The target is a DUF2730 family protein from Spongiibacteraceae.

Target sequence: MNNINWDAARFGFDLAQLIFMAGVAVYVWWTNRSRATKKSIEEVDDNIEKIEADFLKTTNALERRVDSLEKDLSHLPGHDEMSAVHEKVNAVANTMSAVQGELSGINRTLGLINEFLLMKGNDRK

Starting binder sequence: SSLIEEAEEVVEELKEAHRKSIKKQEKALKKLKKLDPELYEKAKAAFAEFNAKIEGYIAKDVEILNS

The predicted pose of the binder on its target:
């Protein structure tokens, strides 16, 4: 019983996909020299950046509100009749932390896509 | 209690932020599909995985808040 082969195959597949994406982006850039394509690439780049920025901004504001809830909850007396409330607030706090982790992960992936698009448009900030 | 109501409000705001993100994702994907269909497929898969996880966290919270 070896789970190593499945993990190695999954890792190798993910790496191969990344390399393939990079190669495709370079090839398309080399064959496409249209000014109209350049403007379209800049528009996609702007849209991707706004997705990340807007969602992250809102998530950070919600995290601050949940942190305030946790502080309010910690000020309750040692009368622990509120264990159901504690569980519910704690679940929401865990969700905010998980969402921030997912945003960090997709930000890395979208960053690679953004770099490939900028190489295609030959446009640097 | 008012703490639970505020927690419910936070989850509803997260749902709205995610809905707005989905609309922007669709707009970006529509343009990307015309420029680079292979990058489009990769971006689409990444957004799909992200969206499924966000929806799962929200659904779990809604269930807990309603119990």
């Amino acid at each position: 019983m070896n789970n190593i082969n499945w993990d190695a195959a999954r890792f190798g597949f993910d790496l191969a996909q990344l390399i393939f994406m990079a190669g495709v982006a370079v090839y398309v850039w080399w064959t496409n020299r249209s000014r109209a394509t350049k403007k379209s690439i800049e528009e996609v780049d702007d849209n991707i950046e706004k997705i990340e920025a807007d969602f992250l901004k809102t998530t950070n504001a919600l995290e601050r509100r949940v942190d305030s809830l946790e502080k309010d909850l910690s000020h309750l007396p040692g009368h622990d009749e509120m264990s159901a409330v504690h569980e519910k607030v704690n679940a929401v706090a865990n969700t905010m932390s998980a969402v921030q982790g997912e945003l960090s992960g997709i930000n890395r992936t979208l960053g690679l896509i953004n770099e490939f698009l900028l190489m295609k448009g030959n446009d640097r900030k | 209690s008012s703490l639970i109501e505020e927690a419910e409000e936070v989850v509803e705001e997260l749902k709205e932020a995610h809905r707005k993100s989905i609309k922007k994702q669709e707009k970006a994907l529509k343009k990307l599909k015309k420029l680079d269909p292979e990058l489009y497929e990769k971006a689409k898969a990444a957004f799909a995985e992200f969206n499924a996880k966000i929806e799962g966290y929200i659904a779990k919270d809604v269930e807990i808040l309603n119990s």

All structures and changes in binding described here are computed predictions rather than measurements.

The first round applies V10L/L35E/F50K to the starting binder, and the variant is probably the stronger binder. On the second helix, F50 lay against the target's F55, E102, L103 and I106; lysine keeps the contact with I106 and forms a salt bridge to E102. On the first helix, L10 retains the target's R65 and M96, while E35 trades the target's S40 and I41 for L117 and a salt bridge to R124. The binder shifts, bringing its L32 onto the target's I113 and F116. The new charge pairs may help, although no substitution can be credited alone. All three are carried forward.

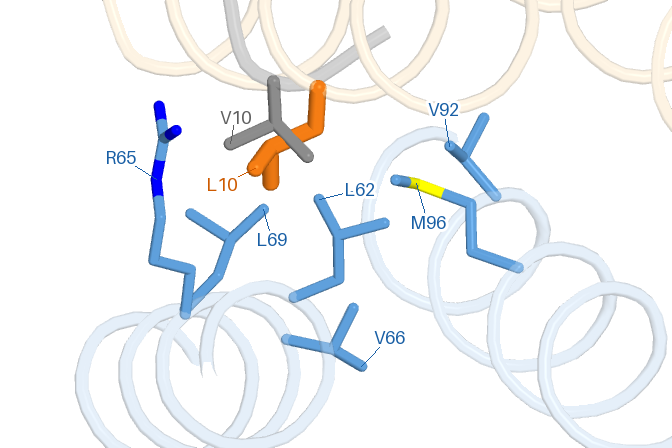
V10L near target residues L62, R65, V92 and M96, with the old side chain in gray, the new one in orange and the target's residues in blue. Throughout, dashed lines are the polar contacts of just the one model drawn; some don't hold up in repeat predictions, and the text doesn't count them.

The K31A/A43N/D61A variant is predicted to bind about as well as the best design so far. Alanine at 31 nearly loses the target's L117, while N43 settles against its I113. A61 gives up contact with the target's V92 and a hydrogen bond to T95, though it still touches that threonine. The hydrogen bond thus seems dispensable, and the design stays unchanged.

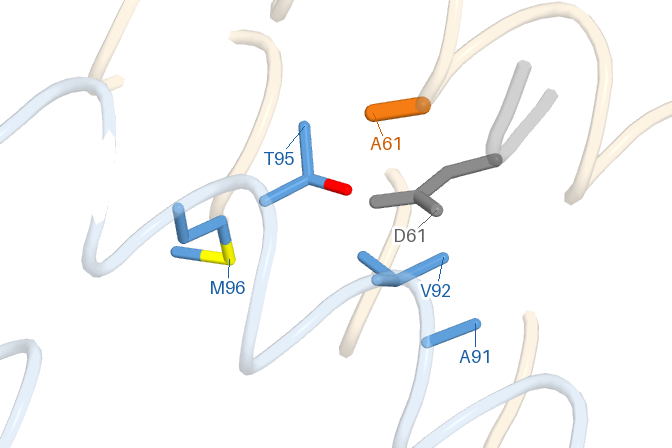
D61A beside the target's V92, T95 and M96.

For K24Q/K31E/E35N, the predicted consequence is no real difference in binding. The binder's K24 loses its contact with the target's I51 and its salt bridge to D54, and N35 lacks the bridge to the target's R124. Positions 31 and 35 both remain on the target's L117. Neither salt bridge appears essential, which weakens the case for E35 as the source of the first gain.

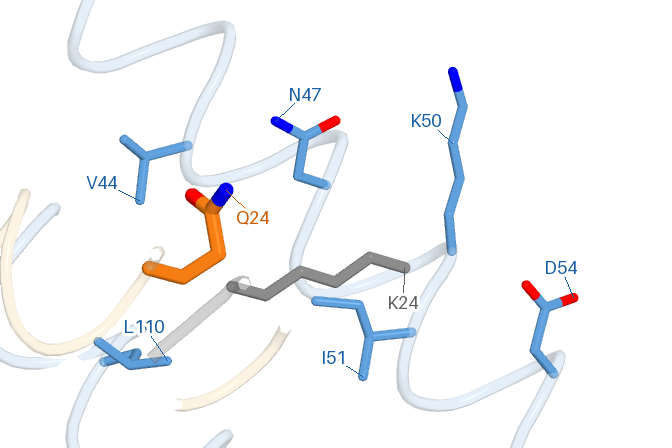
K24Q with the target's V44, I51, D54 and L110.

With L32V/I54D/L65W, the binder is modelled to engage the target far less strongly than the best design so far, and no reliable complex emerges. Before substitution, L32 rested on the target's I113 and F116, I54 on its V99, E102 and L103, and L65 on its V92. Aspartate at 54 would put a negative charge beside hydrophobic side chains and a glutamate. That is a plausible cause, but the new contacts cannot be inspected.

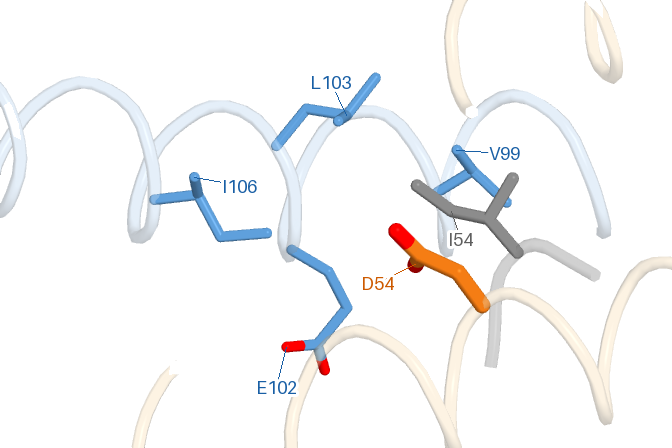
I54D among the target's V99, E102, L103 and I106.

Given L10V/K24Q/L39Q, the variant is expected to match the best design so far. The restored valine at 10 touches the target's L62 and M96, so either aliphatic residue seems to serve. Q24 again lacks the salt bridge to the target's D54, and Q39 lets go of its F116, with no evident net cost.

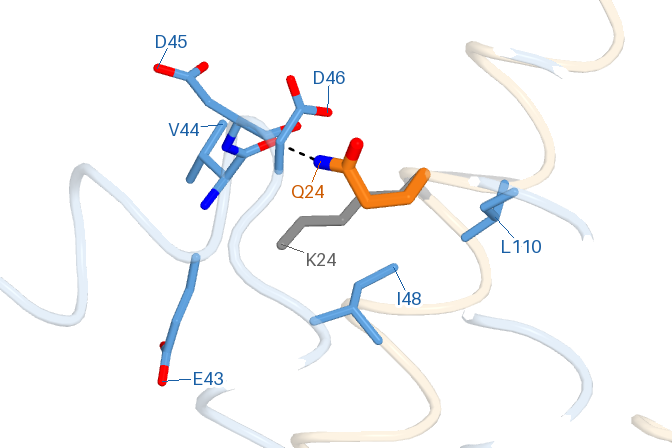
K24Q near the target's V44, I48 and L110, with the old binder laid onto the new pose.

Against the best design so far, L32A/L39A/K53M is probably the weaker binder. A32 only grazes the target's I113 and L117, A39 leaves its F116, and M53 touches its E102 without the former salt bridge. Since losing the contact at 39 was just tolerated, the missing bulk at 32 or charge at 53 is the likelier cause.

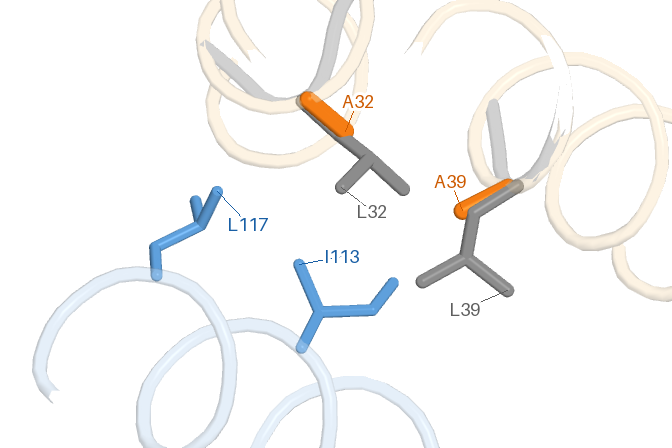
L32A/L39A with the target's I113 and L117, the old binder laid onto the new pose.

The L14A/K20L/A43N variant is predicted to bind the target better. K20 had no stable partner, whereas leucine reaches the target's I48 and I51, adding hydrophobic contact on the first helix. The smaller A14 keeps the target's M96 and exchanges V99 for F55, and the binder's E13 swaps a salt bridge with the target's R65 for a hydrogen bond to T58. N43 again touches the target's I113, but it already appeared in a neutral variant, so the gain more plausibly comes from 14, 20 or both. All three are carried forward into the new best design so far.

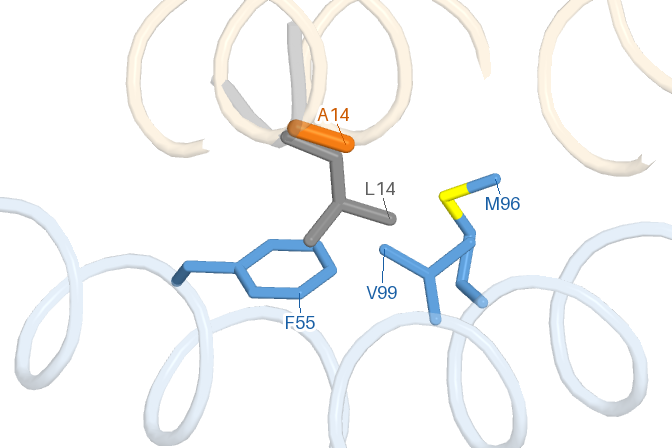
L14A with the target's F55, M96 and V99, the old binder laid onto the new pose.

K24Y/E35W/F47P brings a large predicted loss of binding. Y24 gains a hydrogen bond to the target's E52 and W35 a backbone hydrogen bond to its K120, but P47 abandons the patch of target residues I106, T109, L110 and I113 that phenylalanine covered. The binder also shifts position. Proline both removes a large hydrophobic side chain and tends to disrupt a helix, making it the leading suspect.

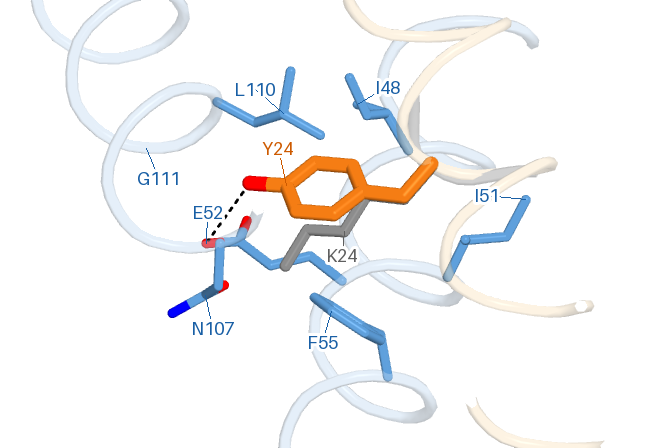
K24Y near the target's I48, E52, F55 and L110, with the old binder laid onto the new pose.

In the model, F47W/I54N/L65K engages the target far less strongly than the best design so far and finds no dependable binding position. Tryptophan may crowd the patch around the target's I106 and L110, while asparagine and lysine put polar groups where I54 met the target's V99 and L103 and L65 met its V92. Any of these could contribute, though this collapse, like the earlier one, involves both 54 and 65.

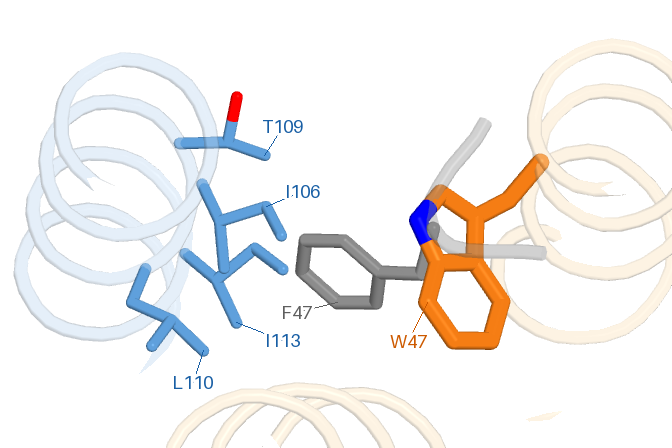
F47W beside the target's I106, T109, L110 and I113, with the variant laid onto the earlier design's pose.

With V11I/E13L/I54W, the variant is expected to fall short of the best design so far. I11 makes firmer contact with the target's M96, but L13 cannot hydrogen-bond to its T58. W54, despite its size, keeps only the target's V99 and loses E102 and L103. Hydrophobicity alone may therefore be insufficient at 54, where shape also seems to matter.

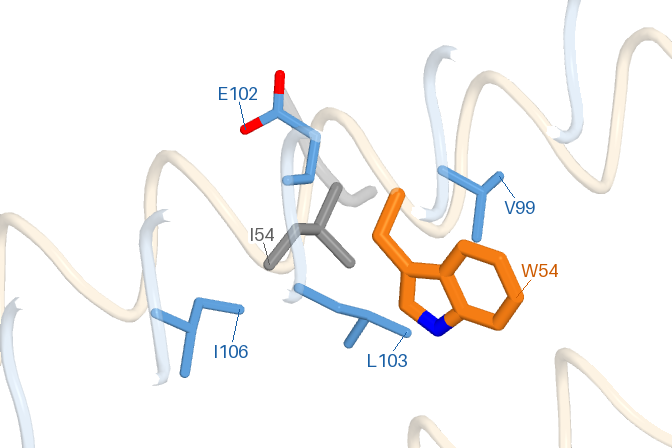
I54W with the target's V99, E102, L103 and I106.

Compared with the best design so far, K24Q/L39Y/I54R is probably a much weaker binder. Q24 keeps the target's L110 but loses V44 and I48, and Y39 stays on its F116. R54 touches the same target residues as isoleucine, so the contacts alone do not explain so large a loss. K24Q was tolerated in the previous design, which points tentatively to the cost of burying arginine's charge against the target's V99 and L103.

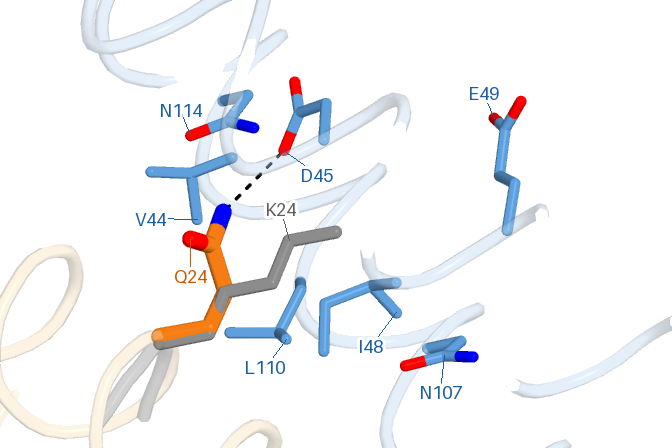
K24Q with the target's V44, I48 and L110.

The Q25R/K53R/L65R variant is predicted to bind worse. R25 adds the target's L110 to its contact with I106, and R53 preserves the salt bridge to the target's E102. The binder's R65, however, hardly reaches the target's V92, on which leucine sat. Replacing that hydrophobic contact with a charged side chain may account for the decline.

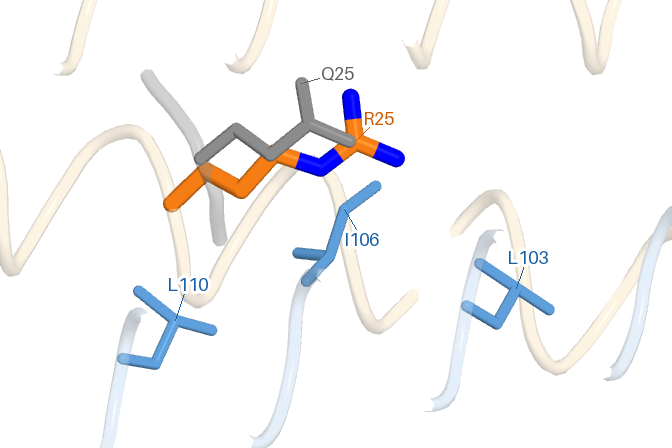
Q25R beside the target's L103, I106 and L110.

For E16D/L39V/K53N, the computed effect on binding is negligible. The shorter D16 leaves the target's I51, V39 stays on its F116, and N53 replaces the salt bridge to its E102 with a hydrogen bond. A positive charge at 53 thus seems optional, at least when a polar contact remains and the binder's K50 is still present.

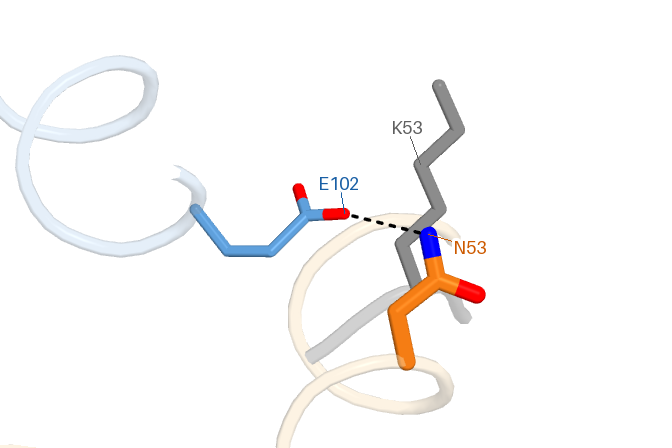
K53N beside the target's E102.

The S21Q/K50Q/D61I variant is modelled to engage the target less strongly than the best design so far. Q21 fills in against the target's I48, L103 and I106 and hydrogen-bonds to the L103 backbone. I61 adds the target's M96 but forfeits the hydrogen bond to T95, and Q50 loses the salt bridge to the target's E102. The new contacts evidently do not compensate. Because an earlier variant tolerated losing the bond at 61, the lost bridge or crowding by the larger residues is the likelier explanation.

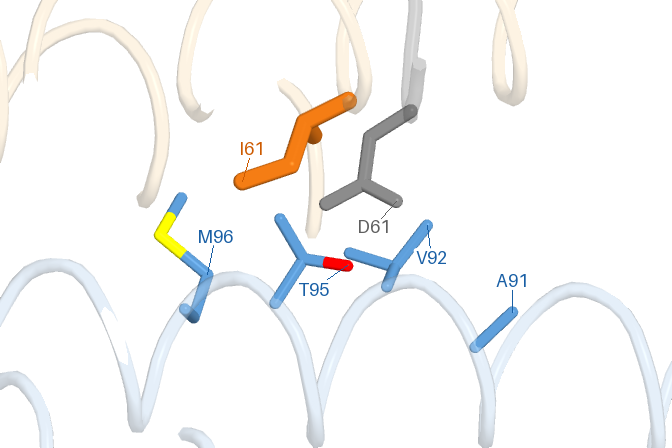
D61I with the target's V92, T95 and M96.

Given K50V/I54F/I58V, binding is expected to fall far below that of the best design so far. V50 cannot form the salt bridge to the target's E102, F54 keeps its V99 and L103 but loses E102, and V58 gives up a marginal contact with its M96 and V99. The binder shifts as well. The result is consistent with a preference for lysine at 50 and isoleucine at 54, without separating the two.

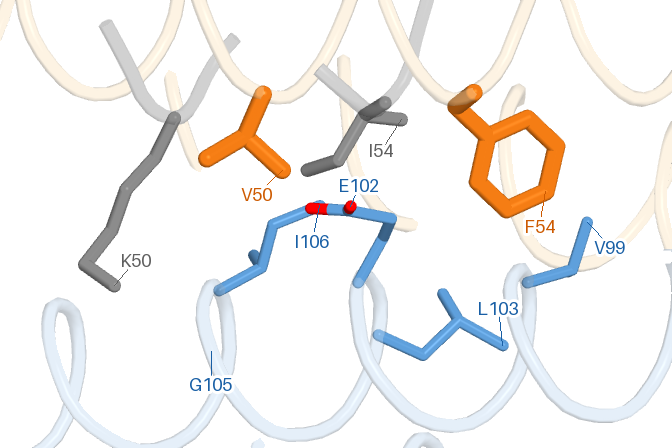
I54F/K50V with the target's V99, E102, L103 and I106.

Relative to the best design so far, E6D/L20F/F47L is probably an equally good binder. D6 gains a salt bridge to the target's R65, and F20 keeps its I51 while exchanging I48 for N47. L47 covers the target's I106 and T109 but no longer L110 or I113. Both hydrophobic positions appear to accept another nonpolar residue, though the new bridge could mask a small cost.

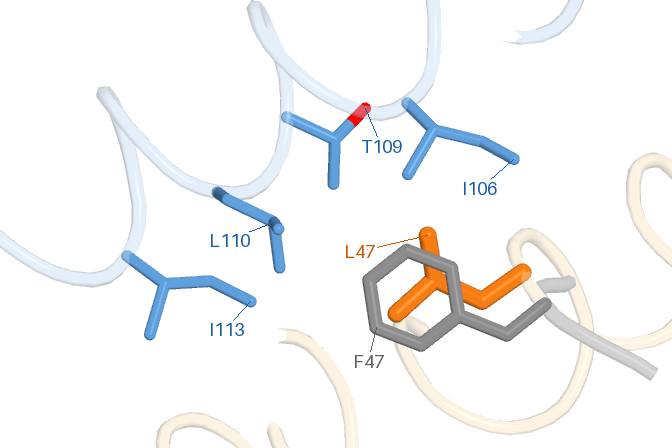
F47L with the target's I106, T109, L110 and I113.

The A7S/E16R/D36G variant is predicted to bind about equally well. S7 loosens the contact with the target's V92, R16 leaves its I51, and G36, in the loop between the helices, only brushes its F116. These contacts seem to contribute little.

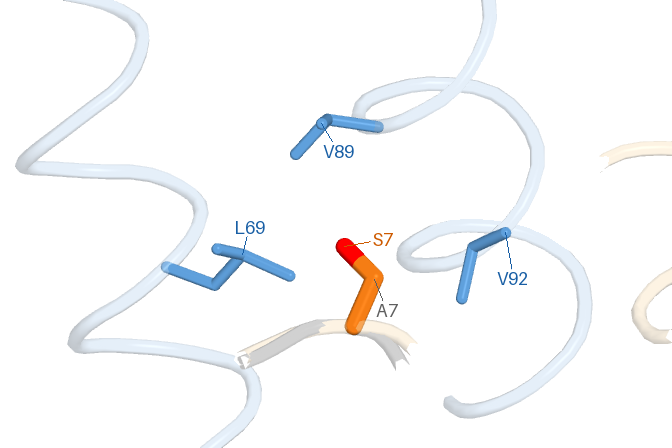
A7S near the target's L69, V89 and V92, with the old binder laid onto the new pose.

L3T/E13W/I64V yields no appreciable change in predicted binding. T3 keeps the target's L69 but not R65, and V64 stays on its K88. W13 exchanges the hydrogen bond to the target's T58 for contact with its D54. That bond therefore looks expendable, which further implicates I54W in the earlier loss with V11I/E13L/I54W.

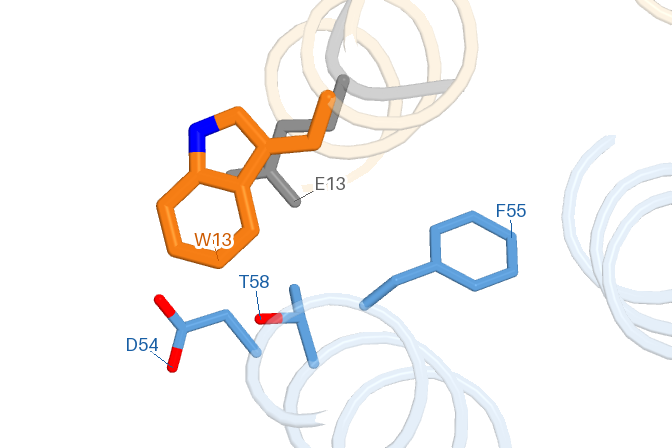
E13W with the target's D54, F55 and T58.

The best design overall comes from the seventh round and carries V10L/L14A/K20L/L35E/A43N/F50K. It is predicted to bind far better than the starting binder, with a confidently modelled interface.

Final binder sequence: SSLIEEAEELVEEAKEAHRLSIKKQEKALKKLKKEDPELYEKNKAAFAEKNAKIEGYIAKDVEILNS

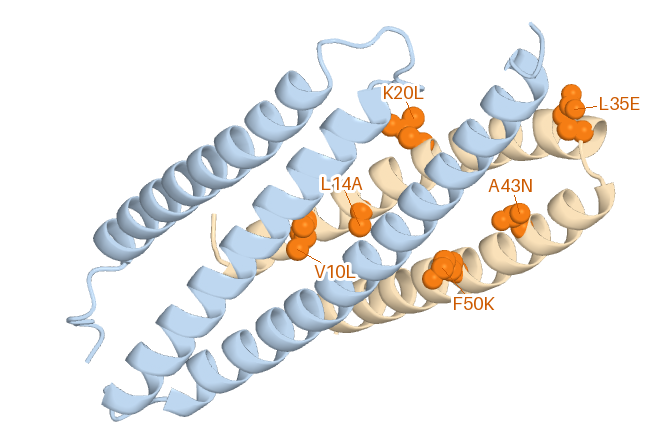
The whole final complex, with the target in pale blue, the binder in pale orange and the side chains that differ from the start as orange spheres.

The predictions favor a binder that lays well-fitted nonpolar side chains along the target's hydrophobic helical surfaces, although every preference is inferred from combined substitutions. The clearest is for isoleucine at binder position 54, against the target's V99 and L103: every variant with a charged, polar or aromatic replacement fares worse. Position 47 suits phenylalanine or leucine over the target's I106 and T109, and leucine is favored at 32, on the target's I113 and F116, and at 65, on its V92. The first helix does well with leucine or valine at 10, alanine at 14, and leucine or phenylalanine at 20, facing the target's I51.

Among polar contacts, the target's E102 appears to matter most, favoring lysine at binder position 50 and a polar partner at 53. Binder positions 3, 7, 13, 16, 24, 31, 35, 36, 39 and 64 each tolerate at least one replacement. The predictions argue against proline in the second helix, charged residues at 54 or 65, smaller side chains at 32, and added bulk at 47 or 54.